The target was a TetR family transcriptional regulator from Priestia megaterium.

Target sequence: SKEELFVYSFNESLSRELHFIEGFFDGTNRTIPLEKLLYKFLVEYLDRYDRNFNTSFFIRTSFFPPQHLRELIVHDSYQLTNNLEHLLETLFKEKENSLHSRFSADTATAAYLTILDGLFVEMLYGGRSERLDKRISSTWDVFWQGINDSKQA

Starting minibinder: LEFIKEILDGDGDDEGKVYTDLFFIFIPAYMQYYDNPDEYSDDDDDAEEGQEKFLSNFRDDVDDYKRRYGHEEIADRAYDFYKRLFYELER

Modelled complex:
């Protein structure tokens, strides 16, 4: 049916996004400082939306699923969210001692993912723009300063 | 559905890449068309007008793809394939 084709298409796009995420956090990207790695991921994932039809389909459908498919799309999208959440929590835990952050790894992860989601919302409405660029840099600066406040006392 | 799985599984060469790219352009456009019939036809009973509008819009998207990425012959074949798929979905 038409609905089966759409759901299949979404799940295929989801699988491709999972491979991107796993590939990004594997290999040589692990050799750079966490600050640069996480900022690079924000920029590259937003760039991917702009360059990749698979990614734009996935992101738009995740935020604006067809009304009659919403529960199924949301359920399936949690596979990506959970995978990314786990990867980020692991990364923040690895650096927990050097950061001396007031915030636990799961709190830092939640904030980072919220920033990523908010940046995609701006991308969906306004596209790549000076407004988006300012949001990327401004929210990142505040976020990283907050979690990297290890010398407060 | 089976040929769609085969297309998406075989995206390792230029032909597979073009078919896959155009698939991810086609599917959301078709769903918008399917969910919003009033926006594609002025008359309640003029299904042919709505279908022609959809295919004209999709042709424009394919032409834009060719302009940006090349692969003109493959893209033209992919257009014909997705046009057939469109009519299959409408019946």
């Amino acid at each position: 049916s038409k609905e089966e084709l759409f759901v299949y298409s979404f799940n295929e796009s989801l699988s491709r996004e999972l491979h991107f995420i796993e590939g990004f956090f594997d290999g040589t990207n692990r050799t750079i400082p966490l600050e640069k790695l996480l900022y690079k991921f924000l920029v590259e994932y937003l760039d991917r939306y702009d360059r990749n039809f698979n990614t734009s389909f996935f992101i738009r459908t995740s935020f604006f699923p067809p009304q009659h498919l919403r529960e199924l799309i949301v359920h399936d999208s949690y596979q990506l969210t959970n995978n990314l959440e786990h990867l980020l929590e692991t990364l923040f835990k690895e650096k927990e001692n050097s950061l001396h952050s007031r915030f636990s790894a799961d709190t830092a992860t939640a904030a980072y993912l919220t920033i990523l989601d908010g940046l995609f919302v701006e991308m969906l409405y306004g596209g790549r723009s000076e407004r988006l660029d300012k949001r990327i840099s401004s929210t990142w600066d505040v976020f990283w300063q907050g979690i990297n406040d290890s010398k407060q006392a | 559905l089976e040929f769609i799985k085969e297309i998406l599984d075989g995206d390792g060469d230029d032909e597979g890449k073009v078919y896959t790219d155009l698939f991810f352009i086609f599917i959301p456009a078709y769903m918008q068309y399917y969910d919003n019939p009033d926006e594609y036809s002025d008359d309640d009973d003029d299904a042919e007008e709505g279908q022609e509008k959809f295919l004209s819009n999709f042709r424009d998207d394919v032409d834009d793809y060719k302009r940006r990425y090349g692969h003109e012959e493959i893209a033209d074949r992919a257009y014909d394939f997705y046009k057939r798929l469109f009519y299959e979905l409408e019946r």

All the structures and binding outcomes that follow came from computation, and none was measured.

The first design changed Pro28 to Asp, in the binder's second helix, and predicted affinity rose sharply. Proline had rested against the target's Phe57. Aspartate kept that contact and added a salt bridge to the target's Arg60. The charge pairing probably explained much of the gain, though removing a proline from a helix may also have helped. This design became the incumbent.

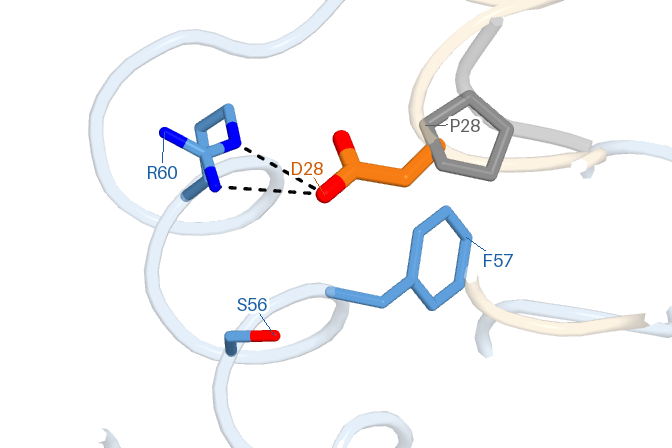
Pro28 to Asp near the target's Ser56, Phe57 and Arg60, with the old side chain gray, the new one orange and target residues blue. In every panel, a dashed line is a polar contact in that particular model; a bond that most other predictions lack is treated as absent in the text.

Combining Phe24 to Val, Ile25 to Thr and Arg68 to Ala was predicted to impair binding severely. The complex could not be modelled reliably. Phe24 had lain among the target's Ser13, Arg16, Phe53, Asn54 and Phe57, with Ile25 also against Phe53, while Arg68 had been peripheral. Shrinking the two hydrophobic residues plausibly removed important packing, but no single edit could be blamed.

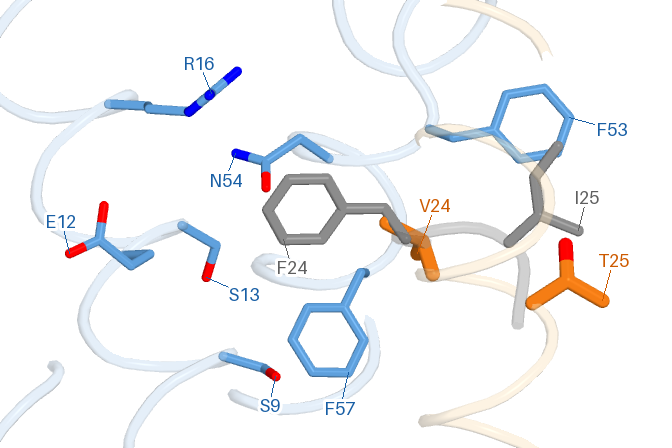
Phe24 to Val and Ile25 to Thr, with target residues including Phe53 and Phe57.

With Phe23 to Tyr, predicted affinity was essentially unchanged. The new hydroxyl offered a hydrogen bond to the target's Ser9, but the ring lost its contact with the target's Leu5. The two effects may have cancelled, and Phe23 stayed.

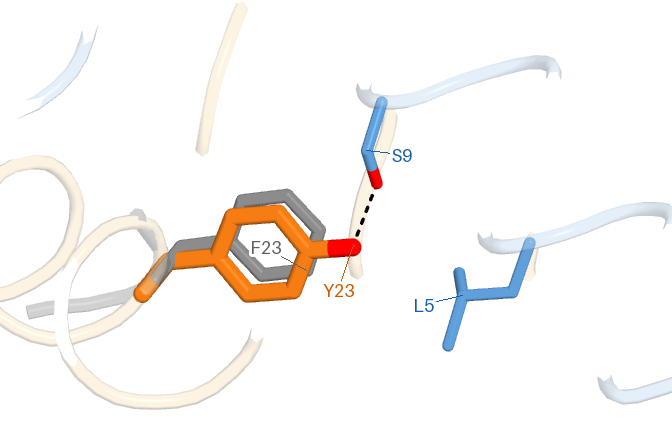
Phe23 to Tyr beside the target's Leu5 and Ser9.

Asp21 to Glu also left predicted affinity about level. Both acids leaned on the target's Phe53, and the longer one found no new partner, so the edit was not kept.

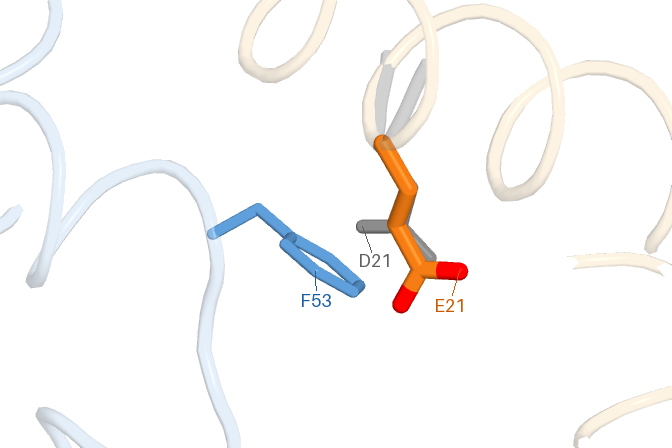
Asp21 to Glu beside the target's Phe53.

The design with Glu90 to Gln was predicted to bind more weakly. Glu90, in the binder's fourth helix, had formed a salt bridge with the target's Lys2. Glutamine, similar in size but neutral, held no lasting contact, which suggested that the charge mattered.

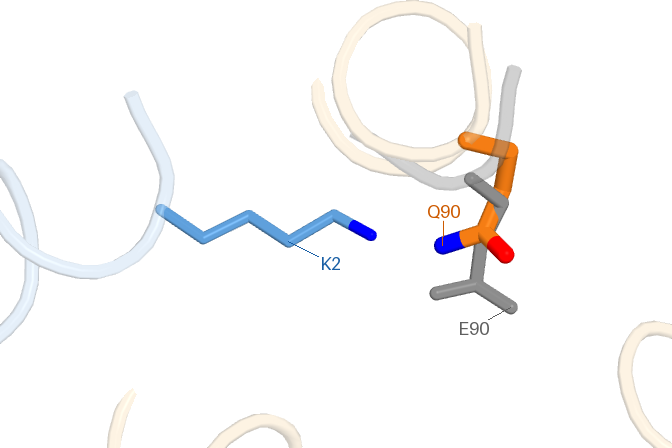
Glu90 to Gln near the target's Lys2.

Met31 to Ile was predicted to improve binding. In the second helix, methionine had touched the target's Phe6, Phe57, Thr61 and Pro66. Isoleucine kept only Phe6 and Pro66, while the binder's Tyr34 reached the target's Glu3. The contacts alone did not explain the gain, although a stiffer side chain may have lost less freedom on binding. This became the incumbent, carrying Asp28 and Ile31.

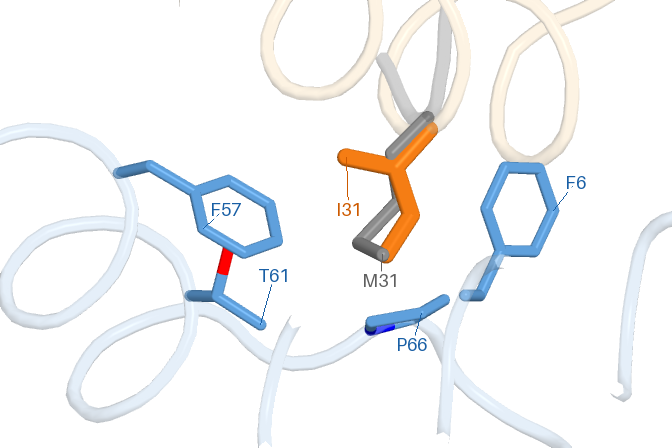
Met31 to Ile among the target's Phe6, Phe57, Thr61 and Pro66.

When Asp35 was changed to Val, predicted affinity fell. Both residues sat against Pro66 in a target loop, but only aspartate could hydrogen-bond to the backbone of neighboring Gln67. Losing that bond was the likely cost.

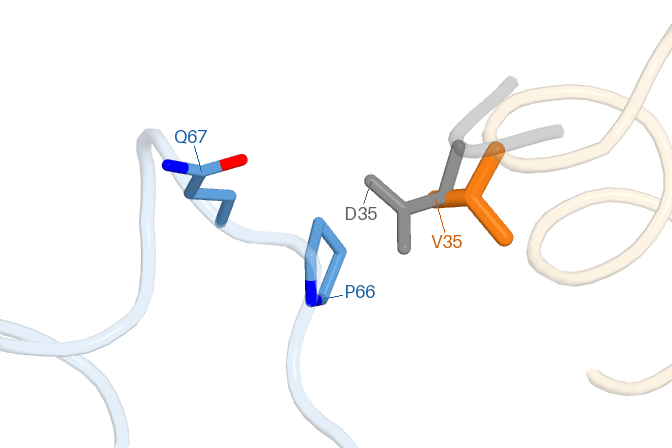
Asp35 to Val beside the target's Pro66 and Gln67.

Phe24 to Met, Asp28 to Glu and Tyr30 to Lys together gave a far lower predicted affinity. No trustworthy binding arrangement emerged. The edits removed one ring from the target's Phe53 and Phe57, lengthened the acid paired with its Arg60, and replaced the ring against its Lys2 and Phe6 with a positive charge. Any of these could have contributed.

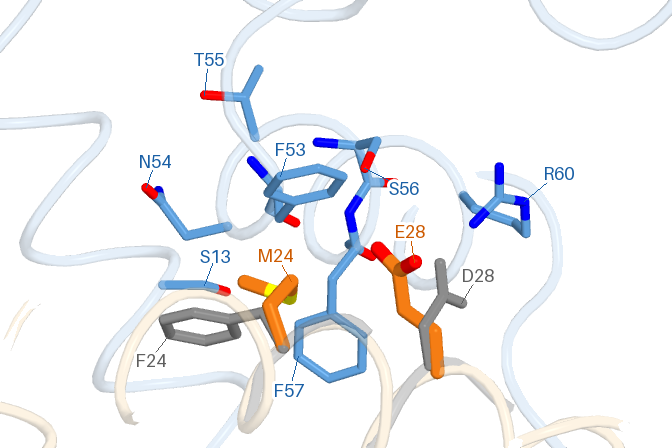
Phe24 to Met and Asp28 to Glu, laid onto the incumbent's pose, with target residues including Phe53, Phe57 and Arg60.

Phe24 to Trp made no clear difference to predicted affinity. The larger ring kept all of phenylalanine's partners and extended to the target's Ser9, Glu12 and Ser13, while the binder's Leu8 lost touch with Glu12. There was apparently room for tryptophan, but the incumbent stood.

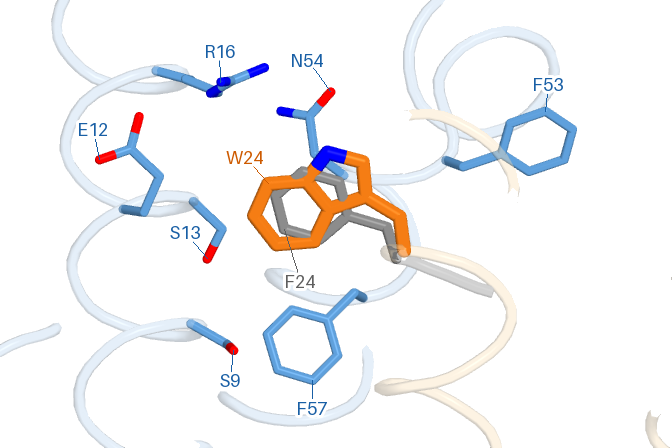
Phe24 to Trp among the target's Ser9, Glu12, Ser13, Arg16, Phe53, Asn54 and Phe57.

Predicted affinity fell steeply with Tyr30 to Ser, Asp35 to Leu and Glu90 to Thr. Serine gave up the packing on the target's Lys2 and Phe6, and threonine gave up the salt bridge to Lys2. Leucine touched the target's Pro66 and His68 but lacked the hydrogen bond to Gln67. The losses at binder positions 35 and 90 echoed the single edits, though each edit's share was unknown.

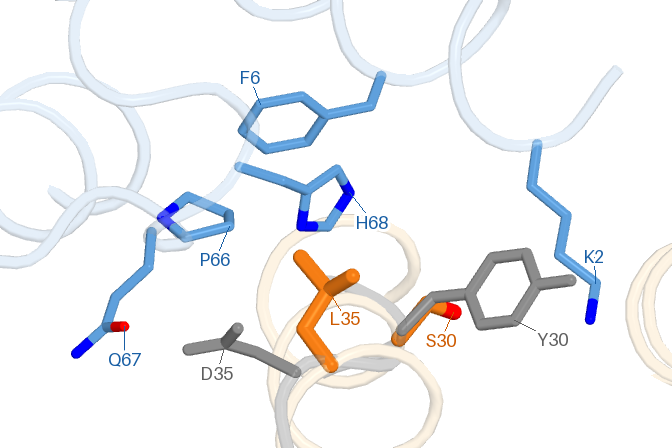
Asp35 to Leu and Tyr30 to Ser, with the target's Lys2, Phe6, Pro66, Gln67 and His68.

For Ile27 to Val, predicted affinity held roughly steady. One carbon smaller, valine stayed against the target's Ser9 and Phe57 but withdrew from its Leu5 and Phe6. The binder's Ile31 gained contact with Phe57, perhaps compensating. The incumbent kept isoleucine.

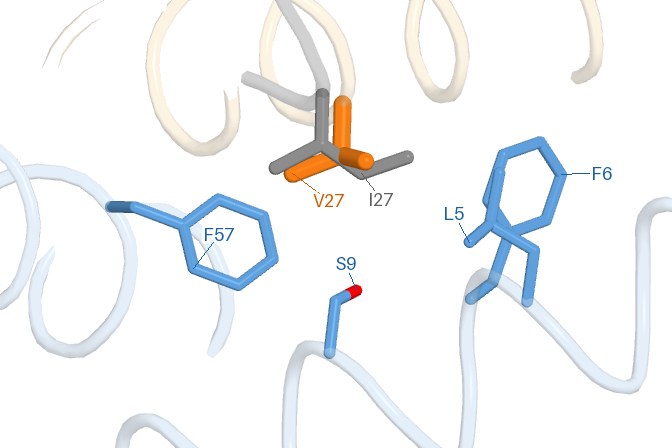
Ile27 to Val among the target's Leu5, Phe6, Ser9 and Phe57.

A design combining Asp21 to Glu, Ile27 to Phe and Arg68 to Gln was predicted to bind much more weakly. Its placement on the target was uncertain. Glu21 had been tolerated alone, and Arg68 only grazed the target's Asp50. Suspicion therefore fell on Phe27, whose ring may have crowded the space between the target's Leu5, Phe6, Ser9 and Phe57, but that edit was never tested alone.

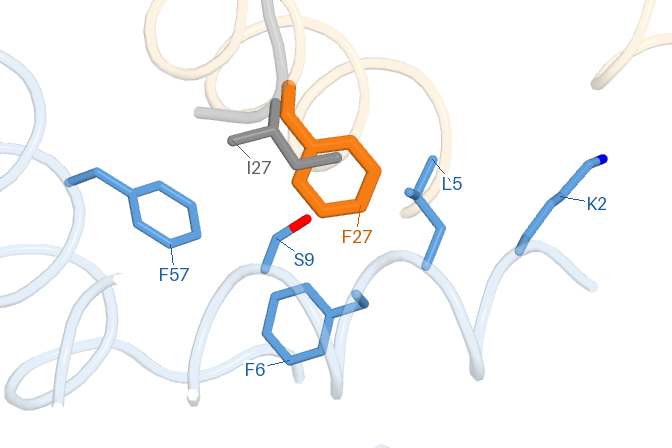
Ile27 to Phe, with the target's Lys2, Leu5, Phe6, Ser9 and Phe57.

Lys5 to Met, in the binder's first helix, lowered predicted affinity. Both side chains lay against the target's Tyr8. Lysine's charge may have suited that aromatic ring better, but the binder's Tyr30 and Tyr34 also lost contact with the target's Lys2 and Glu3, respectively, so the cause was unclear.

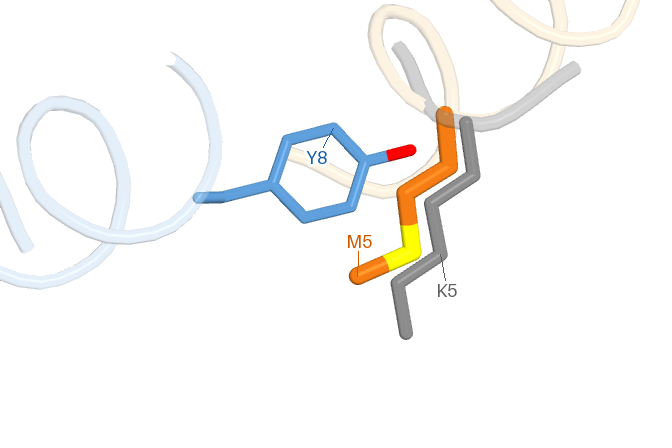
Lys5 to Met beside the target's Tyr8.

Gln32 to Glu was predicted to impair binding. Glutamine had brushed the target's Arg60, yet glutamate formed no salt bridge and kept no stable contact. The binder's Asp28, one helical turn away, already paired with that arginine and may have repelled a second acid.

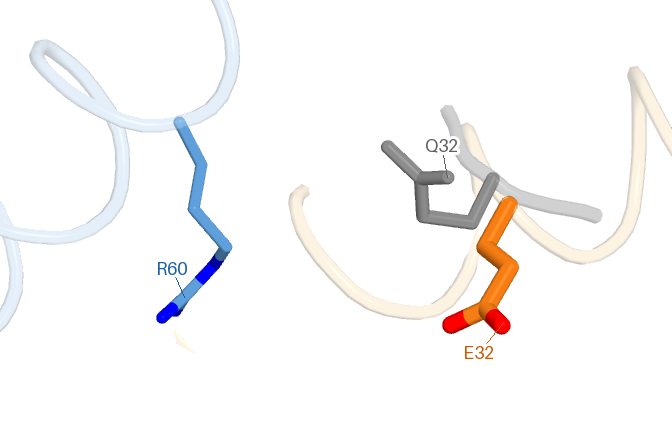
Gln32 to Glu near the target's Arg60.

With Ile4 to Met, Asp21 to Gly and Phe24 to Tyr, predicted affinity was far lower. Met4 only skimmed the target's Leu5, and Gly21 hardly reached its Phe53, where both original residues had packed. Tyr24 kept the target's Phe53, Asn54 and Phe57 but traded Arg16 for Ser13. Glycine could have loosened the helix, or the new hydroxyl could have been awkward to bury, but the effects were not separated.

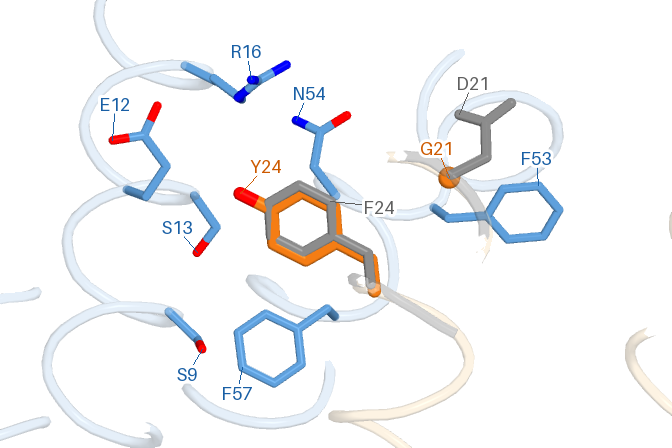
Phe24 to Tyr and Asp21 to Gly, with target residues including Ser13, Arg16, Phe53 and Phe57.

Leu1 to Ser, Phe24 to Met and Leu89 to Tyr brought a large fall in predicted affinity. The binder shifted on the target. Met24 kept the target's Phe53 and Phe57 and reached Arg60, but left Arg16 and Asn54. The binder's Ser1 lost the target's Leu5 and made a backbone hydrogen bond with its Tyr8, while Tyr89 made others with the target's Ser1 and Lys2. These bonds apparently did not make up for the disturbed packing.

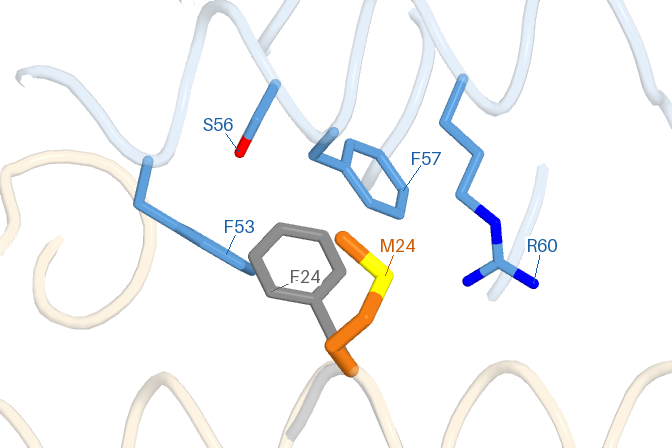
Phe24 to Met, with the old binder laid onto the new pose, near the target's Phe53, Ser56, Phe57 and Arg60.

Phe24 to Trp, Ile27 to Val and Glu39 to Ala together raised predicted affinity. Tryptophan again spread to the target's Ser9, Glu12 and Ser13, and this time valine retained all of isoleucine's partners. Binder position 39, in a loop, had no persistent target contact before or after. Trp24 and Val27 had each been neutral alone, so the larger and smaller side chains may have complemented each other, or Ala39 may have acted indirectly. All three edits were kept.

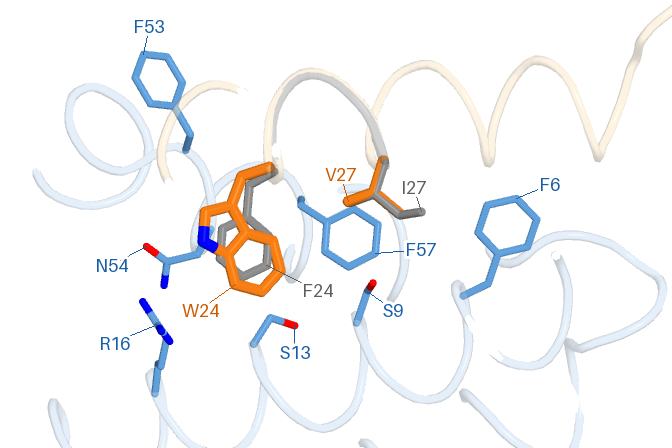
Phe24 to Trp and Ile27 to Val, with target residues including Phe6, Ser9, Phe53 and Phe57.

That design was the best overall, carrying Trp24, Val27, Asp28, Ile31 and Ala39. Its interface was modelled with confidence, and it was predicted to bind far more tightly than the starting binder.

Final sequence: LEFIKEILDGDGDDEGKVYTDLFWIFVDAYIQYYDNPDAYSDDDDDAEEGQEKFLSNFRDDVDDYKRRYGHEEIADRAYDFYKRLFYELER

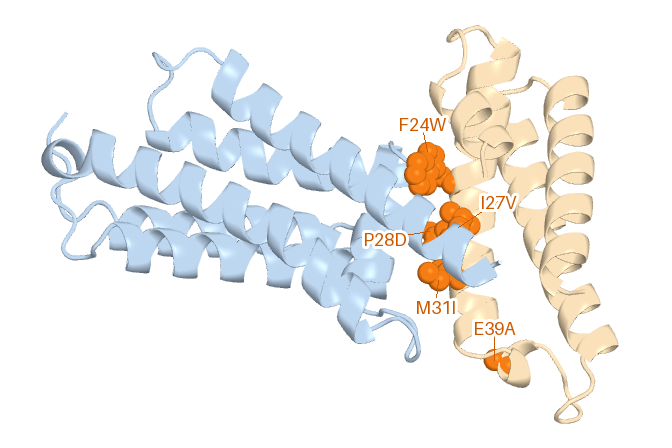
The final complex, with the target pale blue, the binder pale orange and the changed side chains as orange spheres.

For this target, the predictions favored a hydrophobic face on the binder's second helix, covering the target's Leu5, Phe6, Phe53 and Phe57. That meant Phe or Trp at binder position 24, Ile or Val at 27, and Ile rather than Met at 31, flanked by Tyr30 and Tyr34. They also favored acids with specific partners: Asp28 for the target's Arg60, Asp35 for its Gln67 backbone and Glu90 for its Lys2.

The predictions argued against removing the acids at 35 and 90, adding one at 32, or exchanging the binder's Lys5 for Met. Non-aromatic residues or Tyr at 24, Phe at 27 and loss of the ring at 30 all appeared in much poorer designs, but only alongside other edits, so those warnings were less certain.